Mutants of a minibinder against a Mycobacteroides abscessus WXG100 protein

The target was the WXG100 family type VII secretion target from Mycobacteroides abscessus.

Target sequence: MTVTDHLKIRPEEVFRAATAAGDHSQTIAGYLNSIDREVYDLLATWKGESATAYSSAWDDLVEILRKMADDLDSLGFRVSDATGQLIQASSSLT

Starting binder sequence: SGRILRLLKQLVRDVKEGRLTSEQILMKVIALARMPYDRFFEIQAMKKAGADPEEVARLNKEFDEEVKAMRPVMDELFEALKAKLAQ

Predicted structure:
Amino acid sequence: MTVTDHLKIRPEEVFRAATAAGDHSQTIAGYLNSIDREVYDLLATWKGESATAYSSAWDDLVEILRKMADDLDSLGFRVSDATGQLIQASSSLT
Amino acid sequence: SGRILRLLKQLVRDVKEGRLTSEQILMKVIALARMPYDRFFEIQAMKKAGADPEEVARLNKEFDEEVKAMRPVMDELFEALKAKLAQ
Repeated sequence: MTVTDHLKIRPEEVFRAATAAGDHSQTIAGYLNSIDREVYDLLATWKGESATAYSSAWDDLVEILRKMADDLDSLGFRVSDATGQLIQASSSLT
Repeated sequence: SGRILRLLKQLVRDVKEGRLTSEQILMKVIALARMPYDRFFEIQAMKKAGADPEEVARLNKEFDEEVKAMRPVMDELFEALKAKLAQ
């Protein structure tokens, strides 16, 4: 497996597949959990002082992002409605 | 190149200036969080594909310097987000 093959999947393709599965709104906190797990898996391979510093900074950020996600979830925001906006906001991923 | 660092600095400015909704902040931070790992594995793939070892070493050094420079900017982002949530 190459890193390129693992990372070729585009966010809008994932979103389209999830939308095609039917009426299924994902909470924003649940989406963040999925992304955090993906980042954590990648960190298991990247070693060194810079990786440790980055991992520490990410851990701080993800905690505050989770509070933001919980707030949005309580206001009724959901991934399927927000993913169209999220894909536009994250166009730099492509 | 410093591309990741430049995008992170722009995000911090946008947050501090109130130009982004919480959804936009969330997705931009998530996108940026993956970029250092994408770059690390890109360099690893070049090495495995037989790229010039001196070029790989130079790219690794530039990447390491960029990630180290990111740390204080990530701390600044953390403080900006704390201030936003206190409102």

All structures and effects on binding reported here were computed, not measured.

1. The first binder mutant was S22A+A33N. In helix 2, S22 had touched target L72, while A33 lay against target W58 and hydrogen-bonded through its backbone to target Y54. When modeled, the pair appeared to impair binding severely, leaving the starting design as the running best. No reliable pose emerged. Asparagine may have been too polar or bulky beside these aromatic rings, but its effect was not isolated.

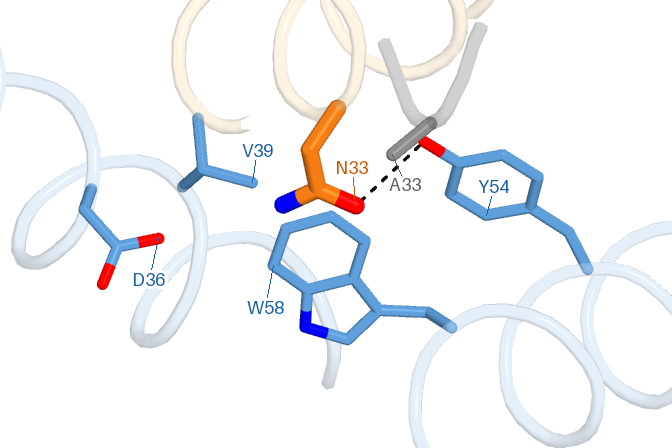
A33N near target D36, V39, Y54 and W58, with the old side chain gray, the new one orange and target residues blue. Only one of the repeated predictions is pictured each time, with dashes for its possible hydrogen bonds; the text follows the consensus of the predictions, so the two can differ.

2. L32W+L81W replaced a helix 2 leucine that grazed target Y54 and a helix 3 leucine that rested on target I64. The computed verdict was a large loss. The binder could not be placed with confidence, possibly because one or both tryptophans were too large for their sites.

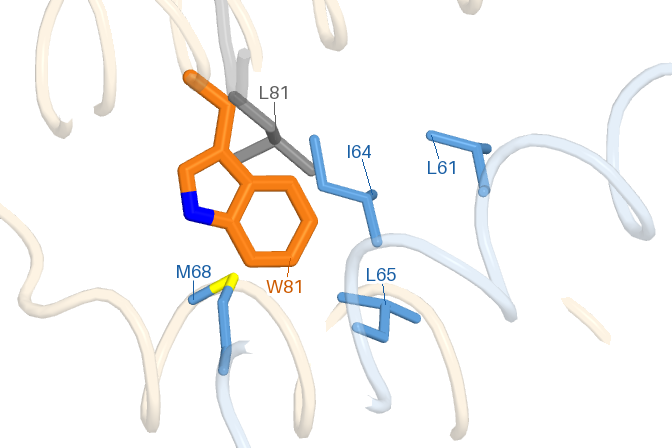
L81W, laid onto the earlier pose, with target L61, I64, L65 and M68.

3. F40M+L85W altered F40 in helix 2, which had contacted target W46, and L85 in helix 3, which had contacted target I64 and M68. The mutant was flagged for a large predicted loss of affinity. Its pose was uncertain, so lost aromatic packing at position 40 could not be distinguished from excess bulk at 85.

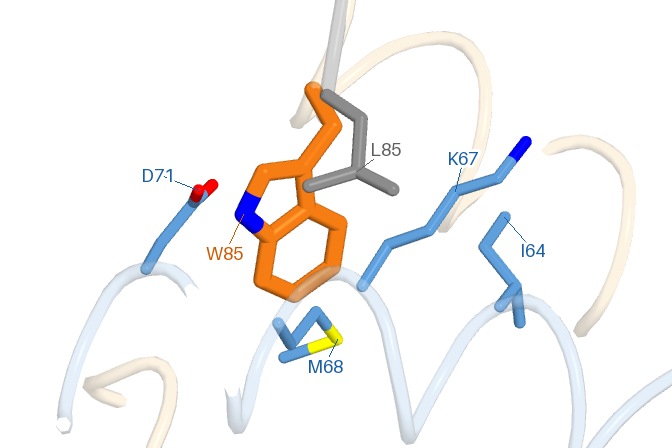
L85W, laid onto the earlier pose, with target I64, K67, M68 and D71.

4. E23L+L77Q changed E23 in helix 2, adjacent to target L72 and F77, and L77 in helix 3, adjacent to target L61. In simulations, this mutant bound far less favorably than the running best. No dependable arrangement was found. A polar amide in place of a leucine-to-leucine contact was one plausible cause.

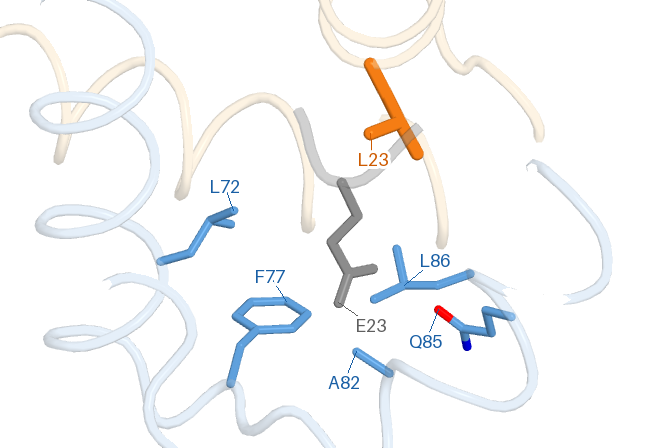
E23L, laid onto the earlier pose, with target L72, F77 and L86.

5. K68H+M74S affected helix 3, where K68 had only brushed target E49 and M74 had nestled among target Y54, A57 and L61. Grafting both onto the running best greatly loosened its predicted grip. The new contacts were unresolved, although serine was probably too short and polar to fill the methionine's space.

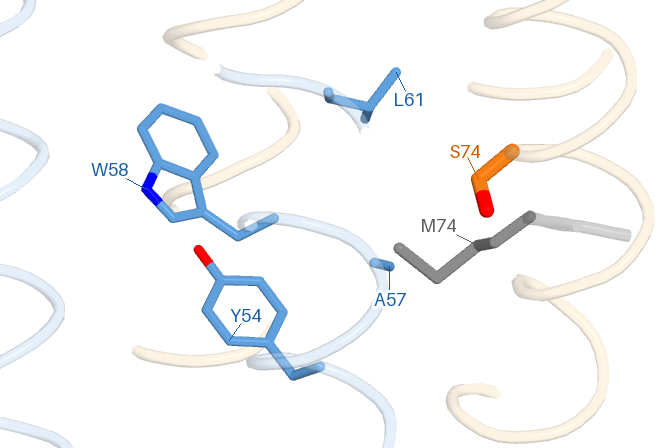
M74S with target Y54, A57, W58 and L61.

6. I30V+D64L shortened I30 in helix 2, which had met target Y31, L32 and I35, and replaced D64 in helix 3, a hydrogen-bond partner of target S50. Modeled binding was greatly impaired, and no trustworthy pose resulted. Reduced nonpolar packing, the inability of a leucine side chain to hydrogen-bond, or both could have been responsible.

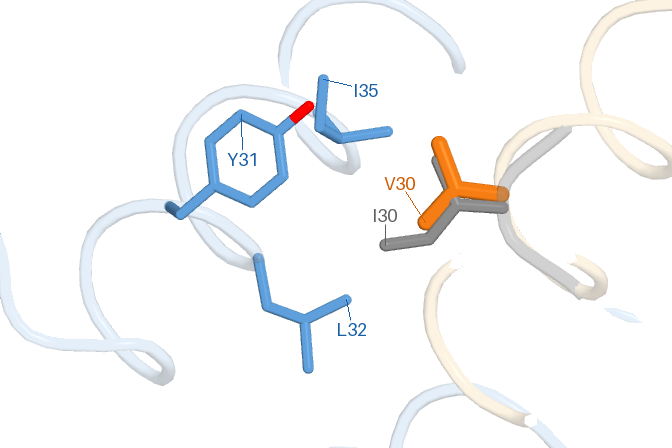
I30V, laid onto the earlier pose, with target Y31, L32 and I35.

7. A33R alone replaced the small residue beside target Y54 and W58. The predicted result was a loss. Arginine preserved those contacts and formed a salt bridge with target D36, while binder V29 reached target W58. Fitting a long, charged side chain into a largely nonpolar site presumably cost more than the salt bridge returned.

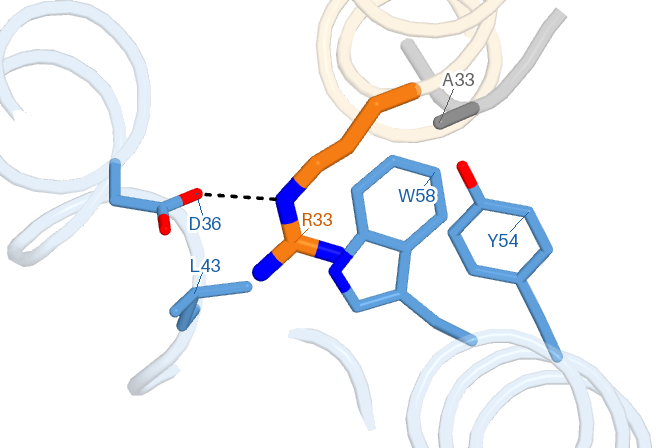
A33R with target D36, L43, Y54 and W58.

8. F40V removed the helix 2 ring that had lain against target W46. It was flagged for a predicted drop in affinity. No convincing pose was obtained, but this single mutation suggested that the tryptophan needed a larger partner than valine, which is also less favorable in helices.

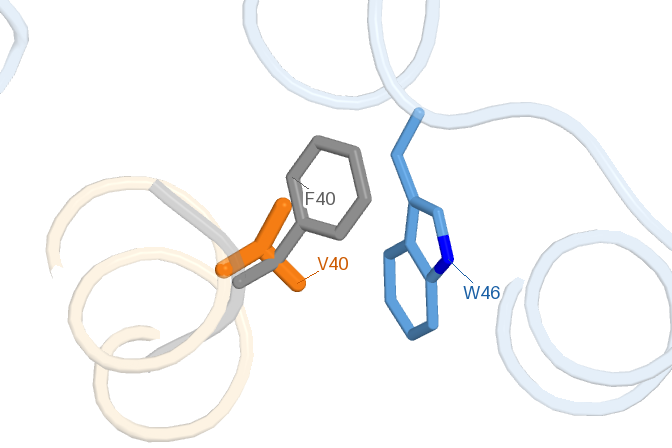
F40V, laid onto the earlier pose, with target W46.

9. K28E+Y37R changed helix 2, where K28 had no persistent target contact and Y37 had touched target V39, L42, W46 and Y54. The simulated mutant bound about as favorably as the running best and was not retained. R37 lay against target E38 and L42, binder A33 gained target I35, and binder E23 lost target F77. The tyrosine's broad packing thus seemed replaceable.

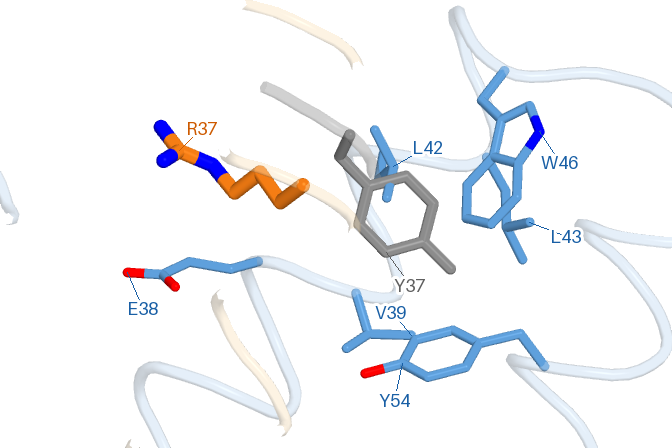
Y37R with target E38, V39, L42, W46 and Y54.

10. P36T+L85R replaced a helix 2 proline next to target W46 and Y54 and the leucine next to target I64 and M68. Together they greatly improved the predicted grip, and this mutant became the running best. R85 kept the leucine's contacts, reached target K67 and formed a salt bridge with target D71. T36 retained only target Y54, while binder A33 gained target I35 but lost its backbone hydrogen bond. Arginine's nonpolar stem and charged tip appeared to suit the site, and removing proline may have steadied the helix, but the contributions were not separable.

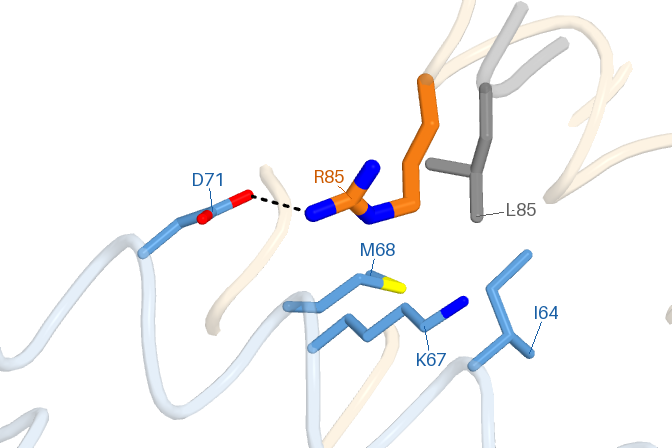
L85R with target I64, K67, M68 and D71.

11. R34Y+T36Y placed two tyrosines in helix 2. R34 had touched target P11 and I35 and formed a salt bridge with target E38, and T36 had touched target Y54. In the model, binding appeared severely impaired. With no reliable pose, loss of the charge pair and crowding by the rings both remained possible explanations.

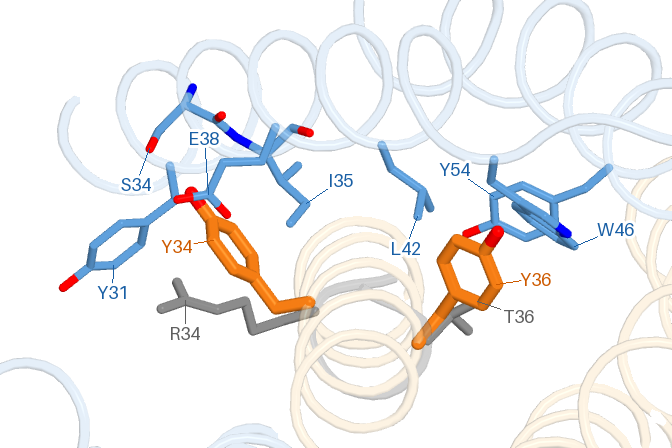
R34Y+T36Y, laid onto the earlier pose, with target I35, E38, W46 and Y54.

12. Y37R+K68L replaced Y37, which now lay against target E38 and L42, and K68, which now lay against target S50. The computed verdict was a gain, and both mutations were carried forward. R37 formed a salt bridge with target E38, and L68 packed against target E49 and S50. Binder T36 gained target W46, while binder F41 lost target T45. The neutral result of mutant 9, which also carried Y37R, pointed to either L68 or a salt bridge dependent on the new background.

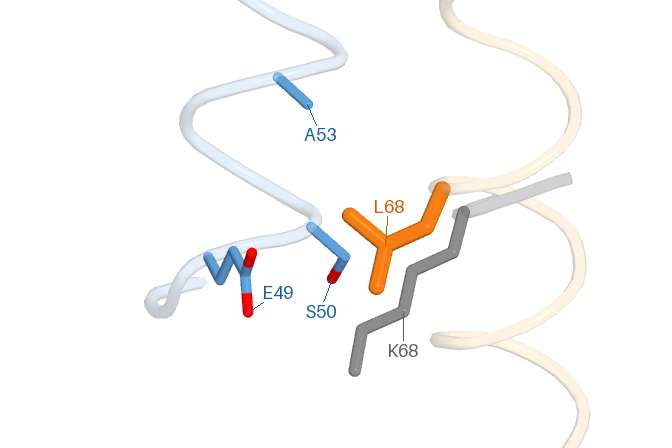
K68L with target E49, S50 and A53.

13. L26I moved the branch point of a helix 2 side chain seated among target I28, L65 and M68. It was flagged for a predicted affinity gain and joined the running best. I26 held those contacts and added target L32 and A69. Elsewhere, binder R37 reached target L42 and binder R71 hydrogen-bonded to target S56. Because the isomers are alike in size and hydrophobicity, a closer match of shape was the likely reason.

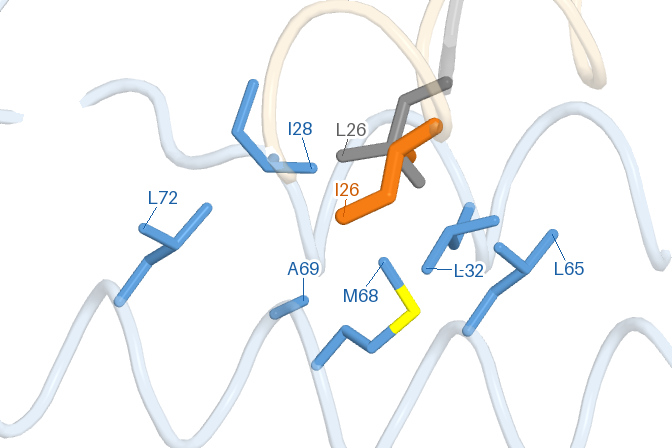
L26I with target I28, L32, L65, M68 and A69.

14. T36L+V67S changed T36, which had contacted target W46 and Y54, and V67 in helix 3, which had contacted target W46, S50 and Y54. Simulated binding roughly matched that of the running best, which was kept. L36 preserved the threonine's partners, whereas S67 touched only target W46. Among other shifts, binder M74 gained target W58 and binder R71 lost its bond to target S56. Either both mutations were tolerated or their effects offset each other.

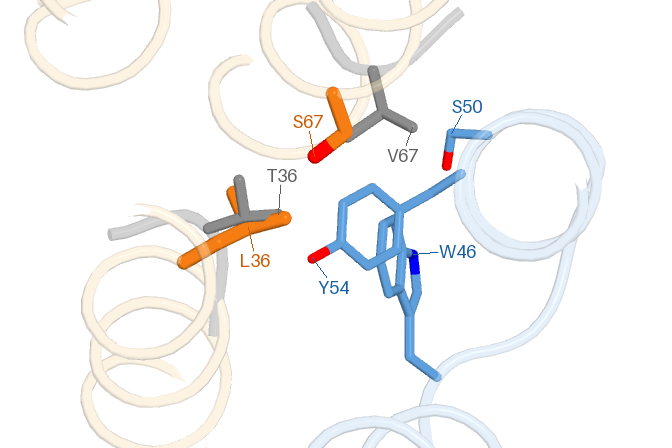
T36L+V67S with target W46, S50 and Y54.

15. T36F+L68D replaced the threonine beside target W46 and Y54 and the leucine beside target E49 and S50. Adding the pair to the running best loosened its predicted grip. F36 additionally reached target L42, and D68 hydrogen-bonded to target S50, while binder D64 switched its bond from target S50 to target W46. A carboxylate near target E49 may have been unfavorable, or the phenyl ring too bulky.

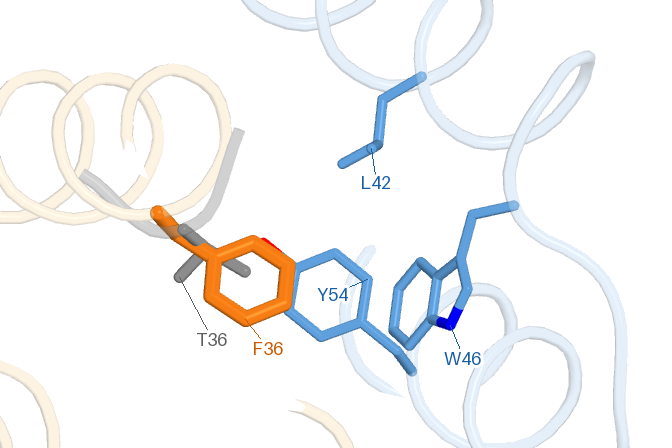
T36F with target L42, W46 and Y54.

16. V67K introduced a charge where valine had met target W46, S50 and Y54. Modeling indicated severely impaired binding. K67 no longer touched target Y54, and binder I26, F40 and F41 lost target L32, T45 and L42, respectively. Binder D75 also approached the like-charged target D60. Since serine had been tolerated here alongside T36L, lysine's length and charge were likelier causes than the absence of valine.

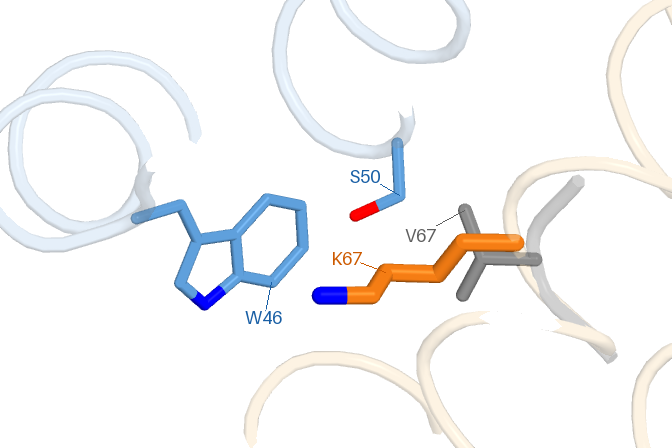
V67K with target W46 and S50, the old binder laid onto the new pose.

17. I30W+R37H altered I30, which had sat among target Y31, L32 and I35, and R37, which had touched target L42. The calculation returned a large loss. W30 left target L32, reached target P11 and V14, and hydrogen-bonded to target S34 and E38, while H37 touched target E38. The binder also gained contacts with target F15 and A18, but its I26 lost target M68 and its T36 lost target W46. This suggested a rearranged interface, perhaps forced by the large indole.

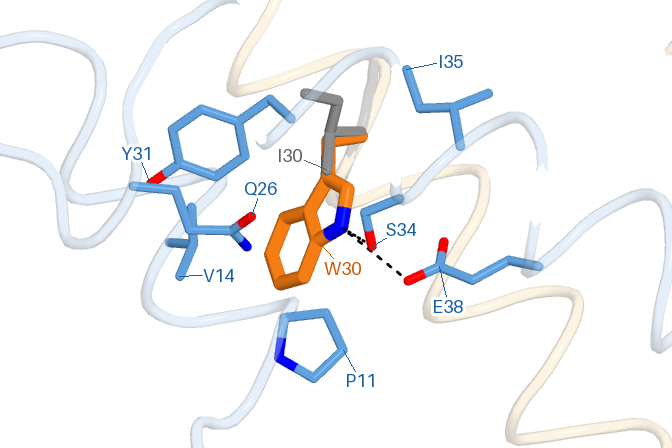
I30W with target P11, V14, Y31, S34, I35 and E38, the old binder laid onto the new pose.

18. A33R+M70V replaced A33, then against target I35 and W58, and M70 in helix 3, which had skimmed target Y54. The pair was flagged for a large predicted fall in affinity. R33 lay among target I35, V39, Y54 and W58 without the salt bridge of mutant 7, and V70 made no lasting target contact. Binder M74 lost target Y54, while target D60 paired with binder R71 but also neared the like-charged binder D75. Arginine again seemed poorly accommodated, although M70V may have contributed.

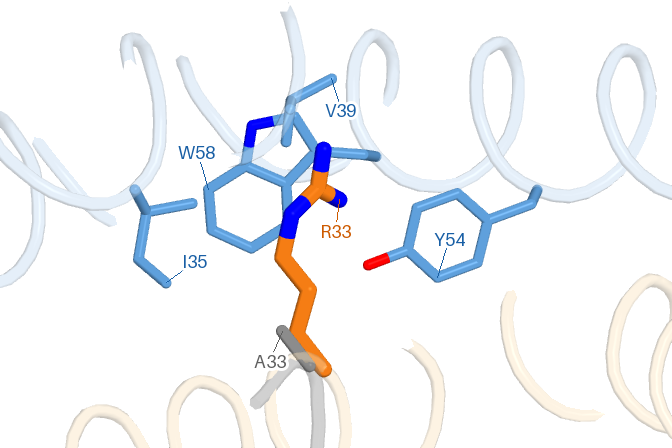
A33R with target I35, V39, Y54 and W58.

19. T36V+K82I changed the threonine adjoining target W46 and Y54 and a helix 3 lysine adjoining target I64. In simulations, the mutant bound about as favorably as the running best and was not adopted. Both new residues kept the same partners, suggesting that neither the hydroxyl nor the charge was essential.

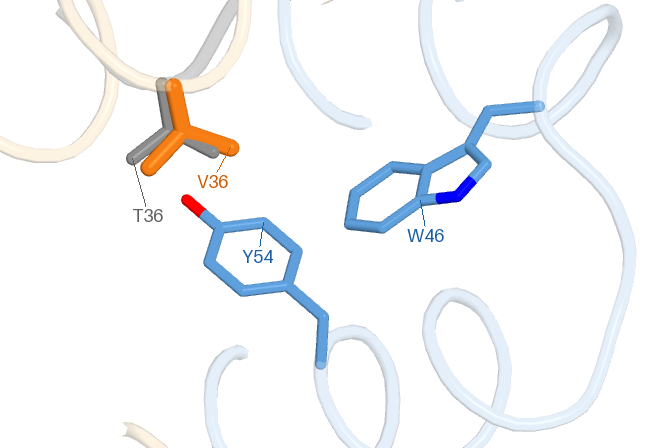
T36V with target W46 and Y54.

The best design overall was mutant 13, which carried L26I+P36T+Y37R+K68L+L85R. It had a confidently modeled interface and was predicted to bind far better than the starting design.

Final binder sequence: SGRILRLLKQLVRDVKEGRLTSEQIIMKVIALARMTRDRFFEIQAMKKAGADPEEVARLNKEFDEEVLAMRPVMDELFEALKAKRAQ

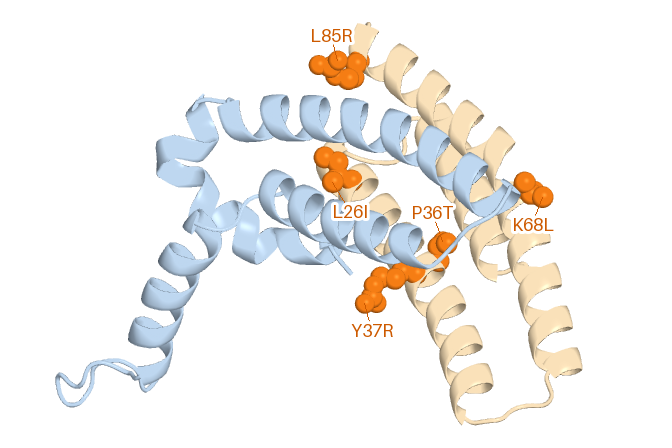
The final complex, with the target pale blue, the binder pale orange and side chains differing from the start as orange spheres.

The predictions favored a largely nonpolar face on binder helices 2 and 3. Binder I26 and I30 supplied branched side chains around target L32, and a small A33 fitted against target I35 and W58. The aromatic binder F40 met target W46, while binder M74, L77 and L81 covered the stretch from target Y54 to M68. Single mutations supported the choices at 26, 33 and 40, whereas the others rested on paired changes.

Around this face, the favored design placed binder R85 by target D71, binder R34 and R37 near target E38, and binder D64 and L68 against target S50. Binder position 36 accepted threonine, valine or leucine, but both pairs that put an aromatic ring there fared worse. The predictions disfavored long, charged residues at binder positions 33 and 67, valine at 40, and every pair containing tryptophan at 30, 32, 81 or 85. Close fit in the nonpolar center and complementary charge at its edges appeared to matter more than added contacts alone.